# An antibody Fv against a DUF86 protein

The starting design is an antibody Fv set against a largely helical face of a DUF86 domain-containing protein from Paenibacillus odorifer.

Target sequence: MVRYFDVMRKIIELSDSCLEGIQYIKEHIGCSKDIALLVFYDVVSAIDQMERSISICEIDIDTTQIEEYLEILWGIIEEVVSILEYHNYDRAKYVFHNFFLPNYQNLKKELESILHIYIIS

Starting design: VH: QVQLKESGPGLVAPSQSLSITCTVSGFNLTSYGTHWVRQPPGKGLEWLGVIYMVEYTNYNSALMSRLSINRDNSKSQVFLKLNSLQTDDTAIYYCARYWTSRSPAFYYWGQGTLVTVSA VL: DIQMTQSPASLSASVGETVTITCRASENIDDLLAWYQHKQGKSPQLLVYNADNLAEGVPSRFSGSGSGTQFSLKINSLQPEDFGSYYCQHVYRTRSTFGGGTKLEIK

Computed backbone of the complex, before any changes:
Amino acid sequence: MVRYFDVMRKIIELSDSCLEGIQYIKEHIGCSKDIALLVFYDVVSAIDQMERSISICEIDIDTTQIEEYLEILWGIIEEVVSILEYHNYDRAKYVFHNFFLPNYQNLKKELESILHIYIIS
Amino acid sequence: QVQLKESGPGLVAPSQSLSITCTVSGFNLTSYGTHWVRQPPGKGLEWLGVIYMVEYTNYNSALMSRLSINRDNSKSQVFLKLNSLQTDDTAIYYCARYWTSRSPAFYYWGQGTLVTVSA
Amino acid sequence: DIQMTQSPASLSASVGETVTITCRASENIDDLLAWYQHKQGKSPQLLVYNADNLAEGVPSRFSGSGSGTQFSLKINSLQPEDFGSYYCQHVYRTRSTFGGGTKLEIK
Repeated sequence: MVRYFDVMRKIIELSDSCLEGIQYIKEHIGCSKDIALLVFYDVVSAIDQMERSISICEIDIDTTQIEEYLEILWGIIEEVVSILEYHNYDRAKYVFHNFFLPNYQNLKKELESILHIYIIS
Repeated sequence: QVQLKESGPGLVAPSQSLSITCTVSGFNLTSYGTHWVRQPPGKGLEWLGVIYMVEYTNYNSALMSRLSINRDNSKSQVFLKLNSLQTDDTAIYYCARYWTSRSPAFYYWGQGTLVTVSA
Repeated sequence: DIQMTQSPASLSASVGETVTITCRASENIDDLLAWYQHKQGKSPQLLVYNADNLAEGVPSRFSGSGSGTQFSLKINSLQPEDFGSYYCQHVYRTRSTFGGGTKLEIK
């Protein structure tokens, strides 16, 4: 239990940083596309790391809802990658605003909900 | 239990339009993309297209001028429409879904529906 | 578009033999390849995903290998239920392409 506190706290910290990255992409993918693409890679890597870290905690925590939200996000990531291969940056901005960000916020809320006692102490 | 089931017209005349419905259960269309695949008689499998969870579509380039995919989330239904039918559009039509978003392979399949295009 | 060339187109073998089916992609597809078994009158069944991972419920006598442009499906110790058609598939987010198929017949 004690060694999972550090992992849980890092998940929450990473989820905050990831949200900042998503908001940056949303604001800049239409005009600063090269930098927004680099940040997108960092966001995808952060989500992957959160998923791996959550797997460590599964023994004592029901992560079913988290896994469902992650499944949705990975599906959206797949679509964004396909849109970006065709350089359709306006469509990518639309997807980030209307699908990626809201679904990421659902994940983040659920993470905070199940990890609550660890983040307030 | 994830299930997909196709329902189509059976027999259709050339130059008309084909409409096939895939009815799903055990998952939401807003959480997974739905793919279409067909098999003409005596031939192999042919991927037709996909509608993603965000209602974005991609089509087989050979068919994209005649093909559209739409859905109704409240009815758990995905619709395939193929216009300007030719006799070589005769096939068994399947809908399919990935196992998971990171396992890009069709684990879930419908039973298929035969559509014959004949005068 | 990516072309998938599957060989052989047909293959005859006896129960207990080992067979190998190959699939070649027209360009690098990394490990984004699946294998399916398709028997007459049934839906296709996933055997292998990501080139070398067995799908749930698939016997260990099946194995996939390869990456890049060259892929193989190997079936050790053929059983009567293994006869049917086999397809490779390049599965990618924007499109998907099947190979032409291999019909595996008893004899």

All structures and binding effects here are model predictions, not experimental findings. Numbering runs sequentially along each chain, rather than by an antibody scheme.

Heavy CDR-H3 reaches target Asp48, Glu51, Glu71 and Trp74, with CDR-H1 also touching Glu71. CDR-H2 covers target Ile72, Ile76, Glu79 and Phe99, while light CDR-L3 meets Glu78, Ser82, Glu85 and Tyr86. This design is the current lead until a candidate displaces it.

## CDR-H3

Problem: What happens if heavy R102K exchanges one positive side chain for another?

Solution: The candidate scores far below the current lead. Heavy Arg102 forms salt bridges with target Asp48 and Glu51 and lies against Trp74; with lysine, no reliable pose emerges. Charge alone seems insufficient, perhaps because arginine's flat guanidinium group can span both carboxylates.

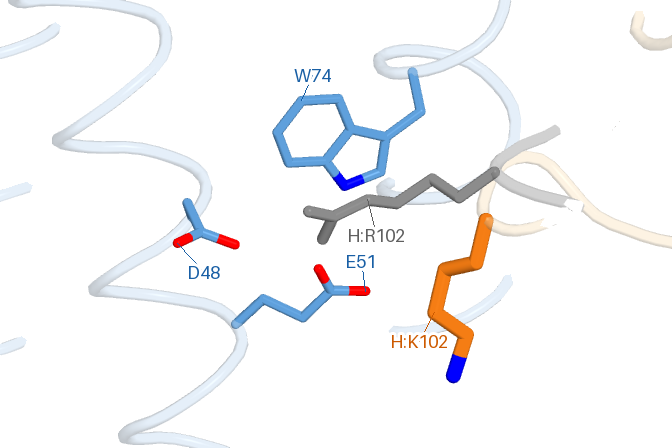
Heavy R102K overlaid on the earlier pose, with the old side chain gray, the new one orange, and target Asp48, Glu51 and Trp74 blue. Here and below, any dashes link polar atoms that lie close in one sampled model; the description keeps to bonds found in a majority of the models.

Problem: How does a ring fare there, in heavy R102H?

Solution: The predicted effect is strongly negative, and the binder's placement becomes uncertain. Histidine is shorter and mostly uncharged, so it probably cannot reproduce arginine's salt bridges.

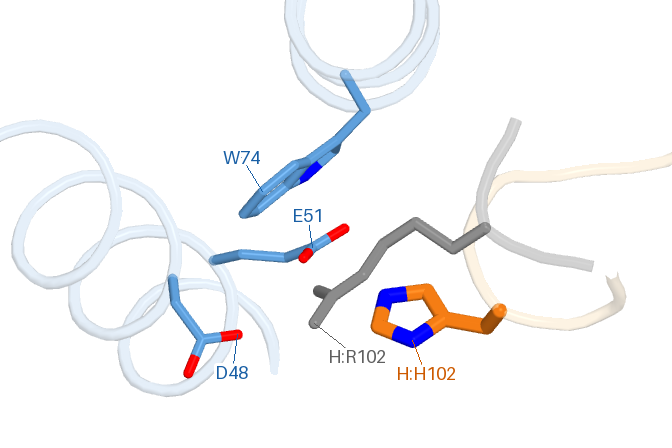
Heavy R102H overlaid on the earlier pose, beside target Asp48, Glu51 and Trp74.

## CDR-H1 and neighbouring CDR-H3

Problem: What do heavy S31R, Y32M and S101D do together?

Solution: They are expected to hurt badly, leaving no dependable pose. In the current lead, heavy Ser31 grazes target Ile72, Tyr32 rests on Glu71, and Ser101 hydrogen-bonds to Glu71 while touching Trp74. Aspartate might repel Glu71, but no single replacement can be blamed.

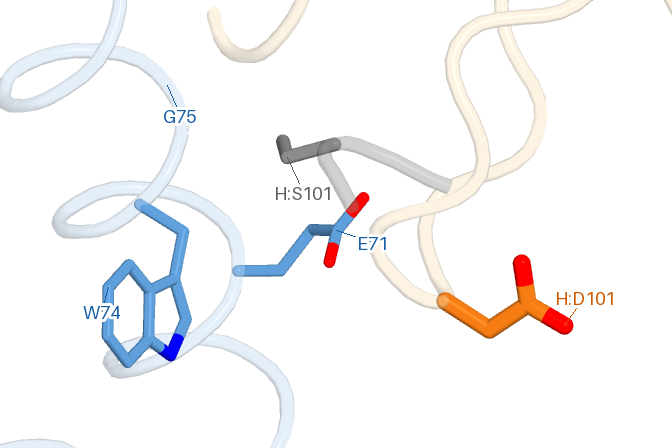
Heavy S101D overlaid on the earlier pose, near target Glu71, Trp74 and Gly75.

Problem: And heavy Y32P, Y98Q and S101N?

Solution: This combination is predicted to be highly deleterious. It alters heavy Tyr32 and Ser101, both against target Glu71, and Tyr98, which brushes Glu78. Proline may distort the loop and asparagine may crowd serine's site, but without a trustworthy pose these remain guesses.

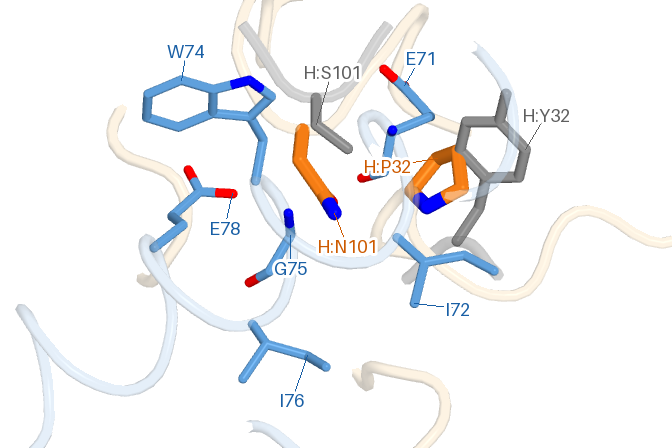
Heavy S101N and Y32P overlaid on the earlier pose, near target Glu71, Ile72 and Trp74.

Problem: What about heavy S31L alone?

Solution: It scores far below the current lead, with no settled pose. Heavy Ser31 only skims target Ile72, a plausible partner for leucine, so the contacts do not explain this result.

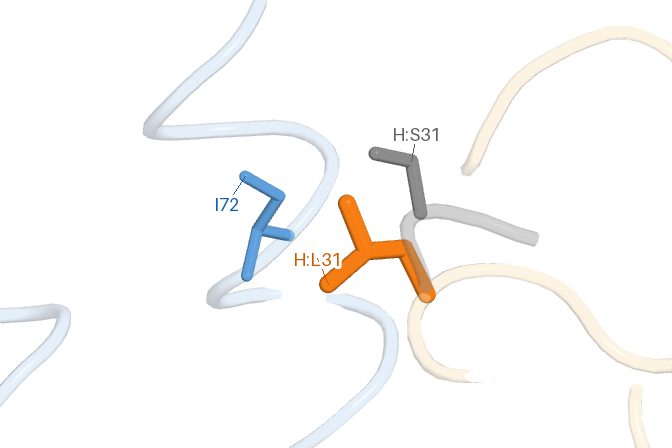
Heavy S31L beside target Ile72.

## CDR-H2 and CDR-L3

Problem: What follows when heavy V54A shortens a CDR-H2 side chain?

Solution: The predicted effect is strongly positive, and this candidate becomes the current lead. Valine lay against target Glu79 and Phe99. Alanine touches Val95 and Phe99, and its backbone hydrogen-bonds to Glu79 and Arg91. Heavy Tyr52 and Tyr98 gain hydrogen bonds to target Glu78, as does the heavy Tyr56 backbone to Glu79. The smaller residue probably lets the loop settle closer, bringing its backbone within bonding range.

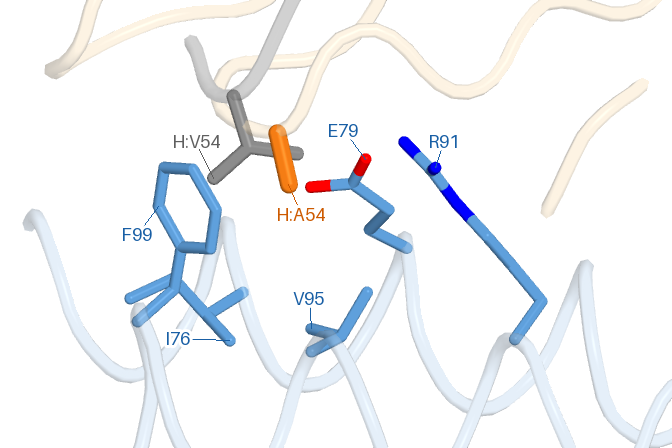
Heavy V54A among target Glu79, Arg91, Val95 and Phe99.

Problem: How do heavy Y52N, light R93K and light R95K fare together?

Solution: The candidate falls far below the current lead. Heavy Asn52 bonds to target Glu79 but gives up tyrosine's contacts with Glu78 and Ser82. Light Lys93 grazes target Ser82 instead of Glu78, and light Lys95 loses arginine's hydrogen bond to Tyr86. The binder shifts, and despite new contacts from heavy Met53 and Ser101, heavy Ala54 loses its backbone bonds. That disruption may explain the drop.

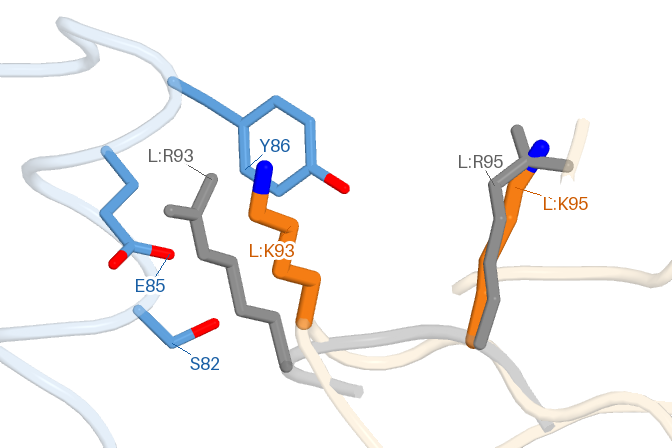
Light R93K and R95K near target Ser82, Glu85 and Tyr86, with the old binder overlaid on the new pose.

Problem: What does light R93H do by itself?

Solution: It is predicted to be neutral, so the current lead stands. Arginine only brushes target Glu78, whereas histidine nestles against Glu78, Val81 and Ser82, and light Thr94 gains contact with Tyr86. More contact need not improve a prediction.

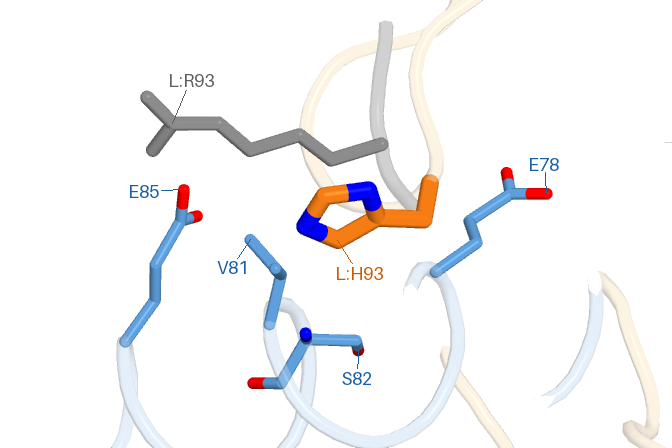
Light R93H beside target Glu78, Val81 and Ser82.

## CDR-H1 and CDR-H3

Problem: Does the added methyl group of heavy S31T matter?

Solution: Little change is expected, and the replacement is not kept. Heavy Ser31 now rests on target Ile72, and threonine simply does the same.

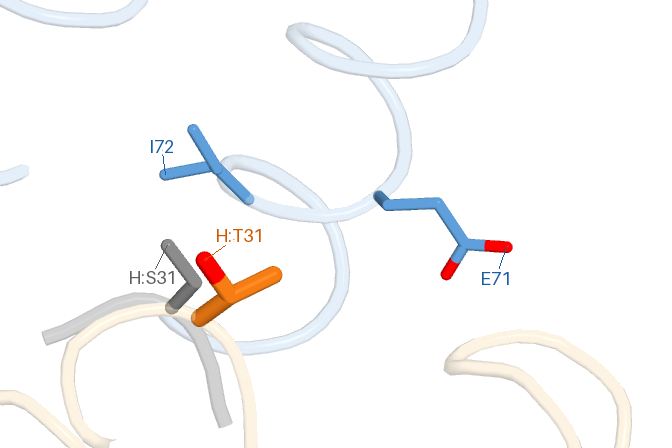
Heavy S31T near target Glu71 and Ile72.

Problem: What happens with a hydrophobic side chain in heavy R102L?

Solution: It is expected to hurt severely, and no convincing pose results. Leucine could suit target Trp74 but offers Asp48 and Glu51 nothing. Like lysine and histidine, it lacks the guanidinium group that this site appears to need.

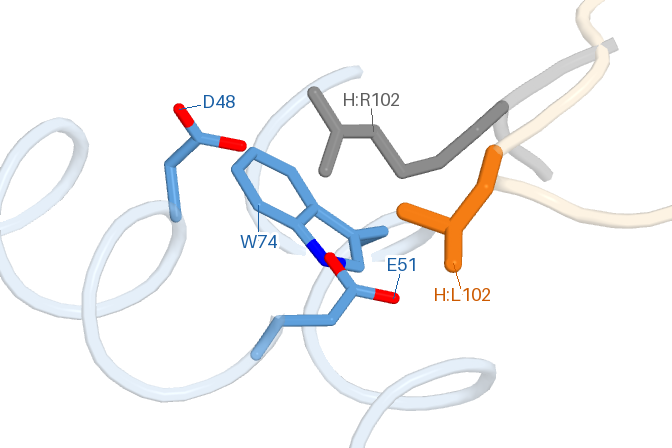
Heavy R102L beside target Asp48, Glu51 and Trp74.

## Across the helical face

Problem: What comes of combining heavy N58V, heavy P104K and light T94A?

Solution: The combination is predicted to be beneficial and becomes the current lead. Heavy Val58 sits against target Tyr86, which asparagine only grazed. Heavy Lys104 brushes Glu78, where proline had no lasting contact. Light Ala94 trades threonine's contact with Ser82 for a backbone hydrogen bond to Glu85. Heavy Tyr52 gains a bond to target Ser82, while heavy Ser101 loses packing against Glu71. Hydrophobic contact and a closer backbone may both help, but the credit is shared.

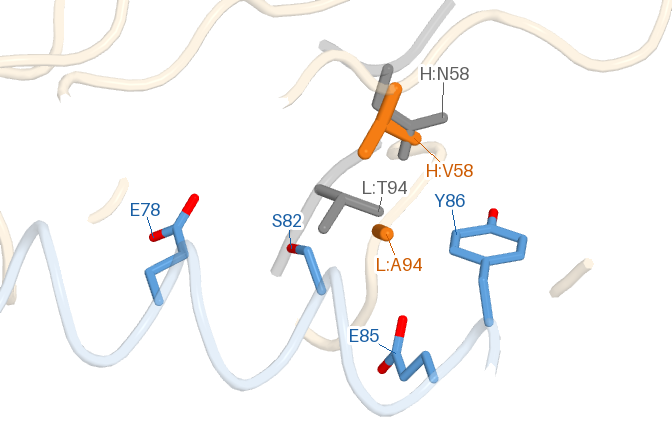
Light T94A and heavy N58V near target Ser82, Glu85 and Tyr86.

Problem: Where do heavy M53W, Y56S and K104R take the design?

Solution: The predicted effect is negative. Heavy Trp53 keeps methionine's contact with target Ile76, leaves Gly75, reaches Ile72 and Phe99, and bonds to Glu79 through its backbone. Heavy Ser56 adds hydrogen bonds to target Glu79 and Arg91 but loses tyrosine's packing on Ser82, Ile83 and Arg91. Heavy Arg104, like lysine, only skims Glu78, and heavy Glu55 loses its backbone bond to Glu79. The losses may outweigh the additions, though no replacement is isolated.

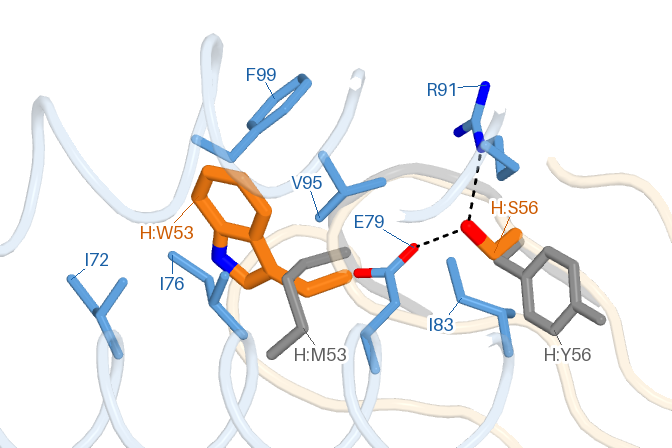
Heavy Y56S and M53W among target Ile76, Glu79, Ile83, Arg91 and Phe99.

Problem: How does a long, flexible side chain fare in heavy S31M?

Solution: It scores level with the current lead and is not adopted. Methionine rests on target Ile72, which serine here only grazes. Bulk alone therefore seems a poor explanation for leucine's result, although that came in a different background.

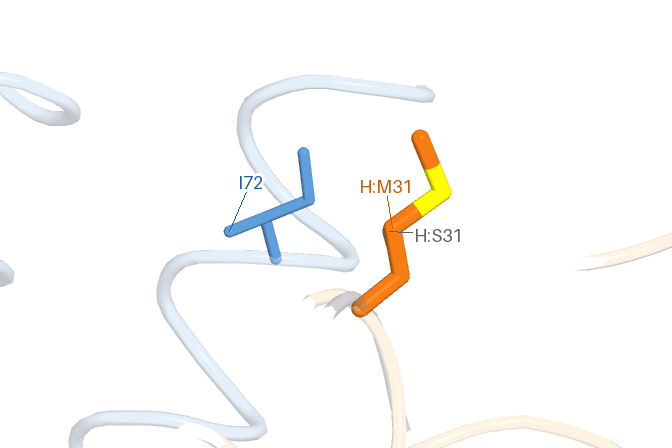
Heavy S31M beside target Ile72.

Problem: What happens when heavy E55R, heavy Y98E and light R93S rearrange the charges?

Solution: The candidate is predicted to be strongly deleterious. Heavy Arg55 keeps the backbone bond to target Glu79, and light Ser93 grazes Glu85 as arginine did. Heavy Glu98, however, puts a negative charge beside target Glu78, where tyrosine packed and hydrogen-bonded, and heavy Tyr52 loses its own Glu78 bond. Repulsion is a likely cause, though untested alone.

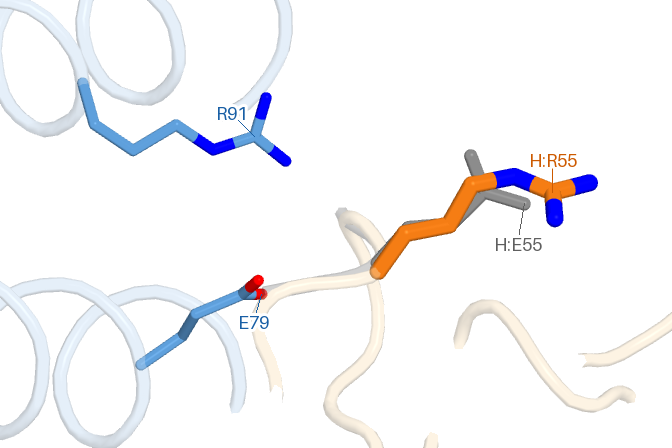
Heavy E55R near target Glu79 and Arg91.

## The whole interface

The best design carries heavy V54A, N58V and P104K with light T94A. It scores far above the start, and its interface is modelled with confidence.

Final design: VH: QVQLKESGPGLVAPSQSLSITCTVSGFNLTSYGTHWVRQPPGKGLEWLGVIYMAEYTVYNSALMSRLSINRDNSKSQVFLKLNSLQTDDTAIYYCARYWTSRSKAFYYWGQGTLVTVSA VL: DIQMTQSPASLSASVGETVTITCRASENIDDLLAWYQHKQGKSPQLLVYNADNLAEGVPSRFSGSGSGTQFSLKINSLQPEDFGSYYCQHVYRARSTFGGGTKLEIK

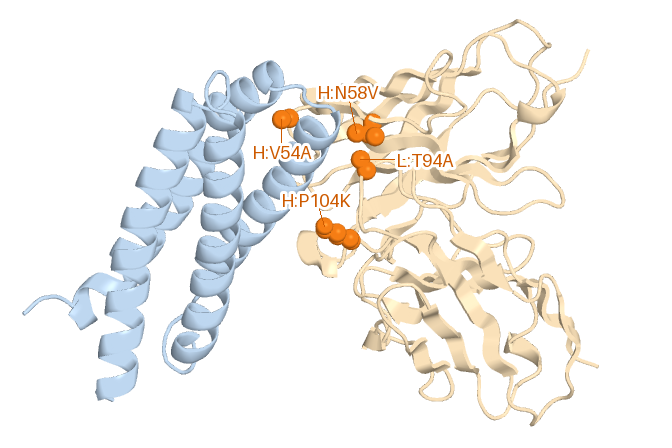
The final complex, with the target pale blue, the binder pale orange, and side chains that differ from the start as orange spheres.

The predictions favor arginine at heavy 102, pairing with target Asp48 and Glu51 beside Trp74, and little alanine at heavy 54, where the backbone meets Glu79 and Arg91. Less directly, grouped replacements support heavy Tyr52 and Tyr98 as hydrogen-bond donors to target Glu78, heavy Tyr32 and Ser101 at Glu71, and the heavy Tyr56 ring over Ile83. Around target Glu85 and Tyr86, they favor hydrophobic heavy Val58, small light Ala94 and hydrogen-bonding light Arg95.

Heavy 31 and light 93 allow some variation without predicted gain. The predictions argue against replacing heavy Arg102, against leucine at heavy 31 and, more tentatively, against acidic side chains facing target Glu71 or Glu78.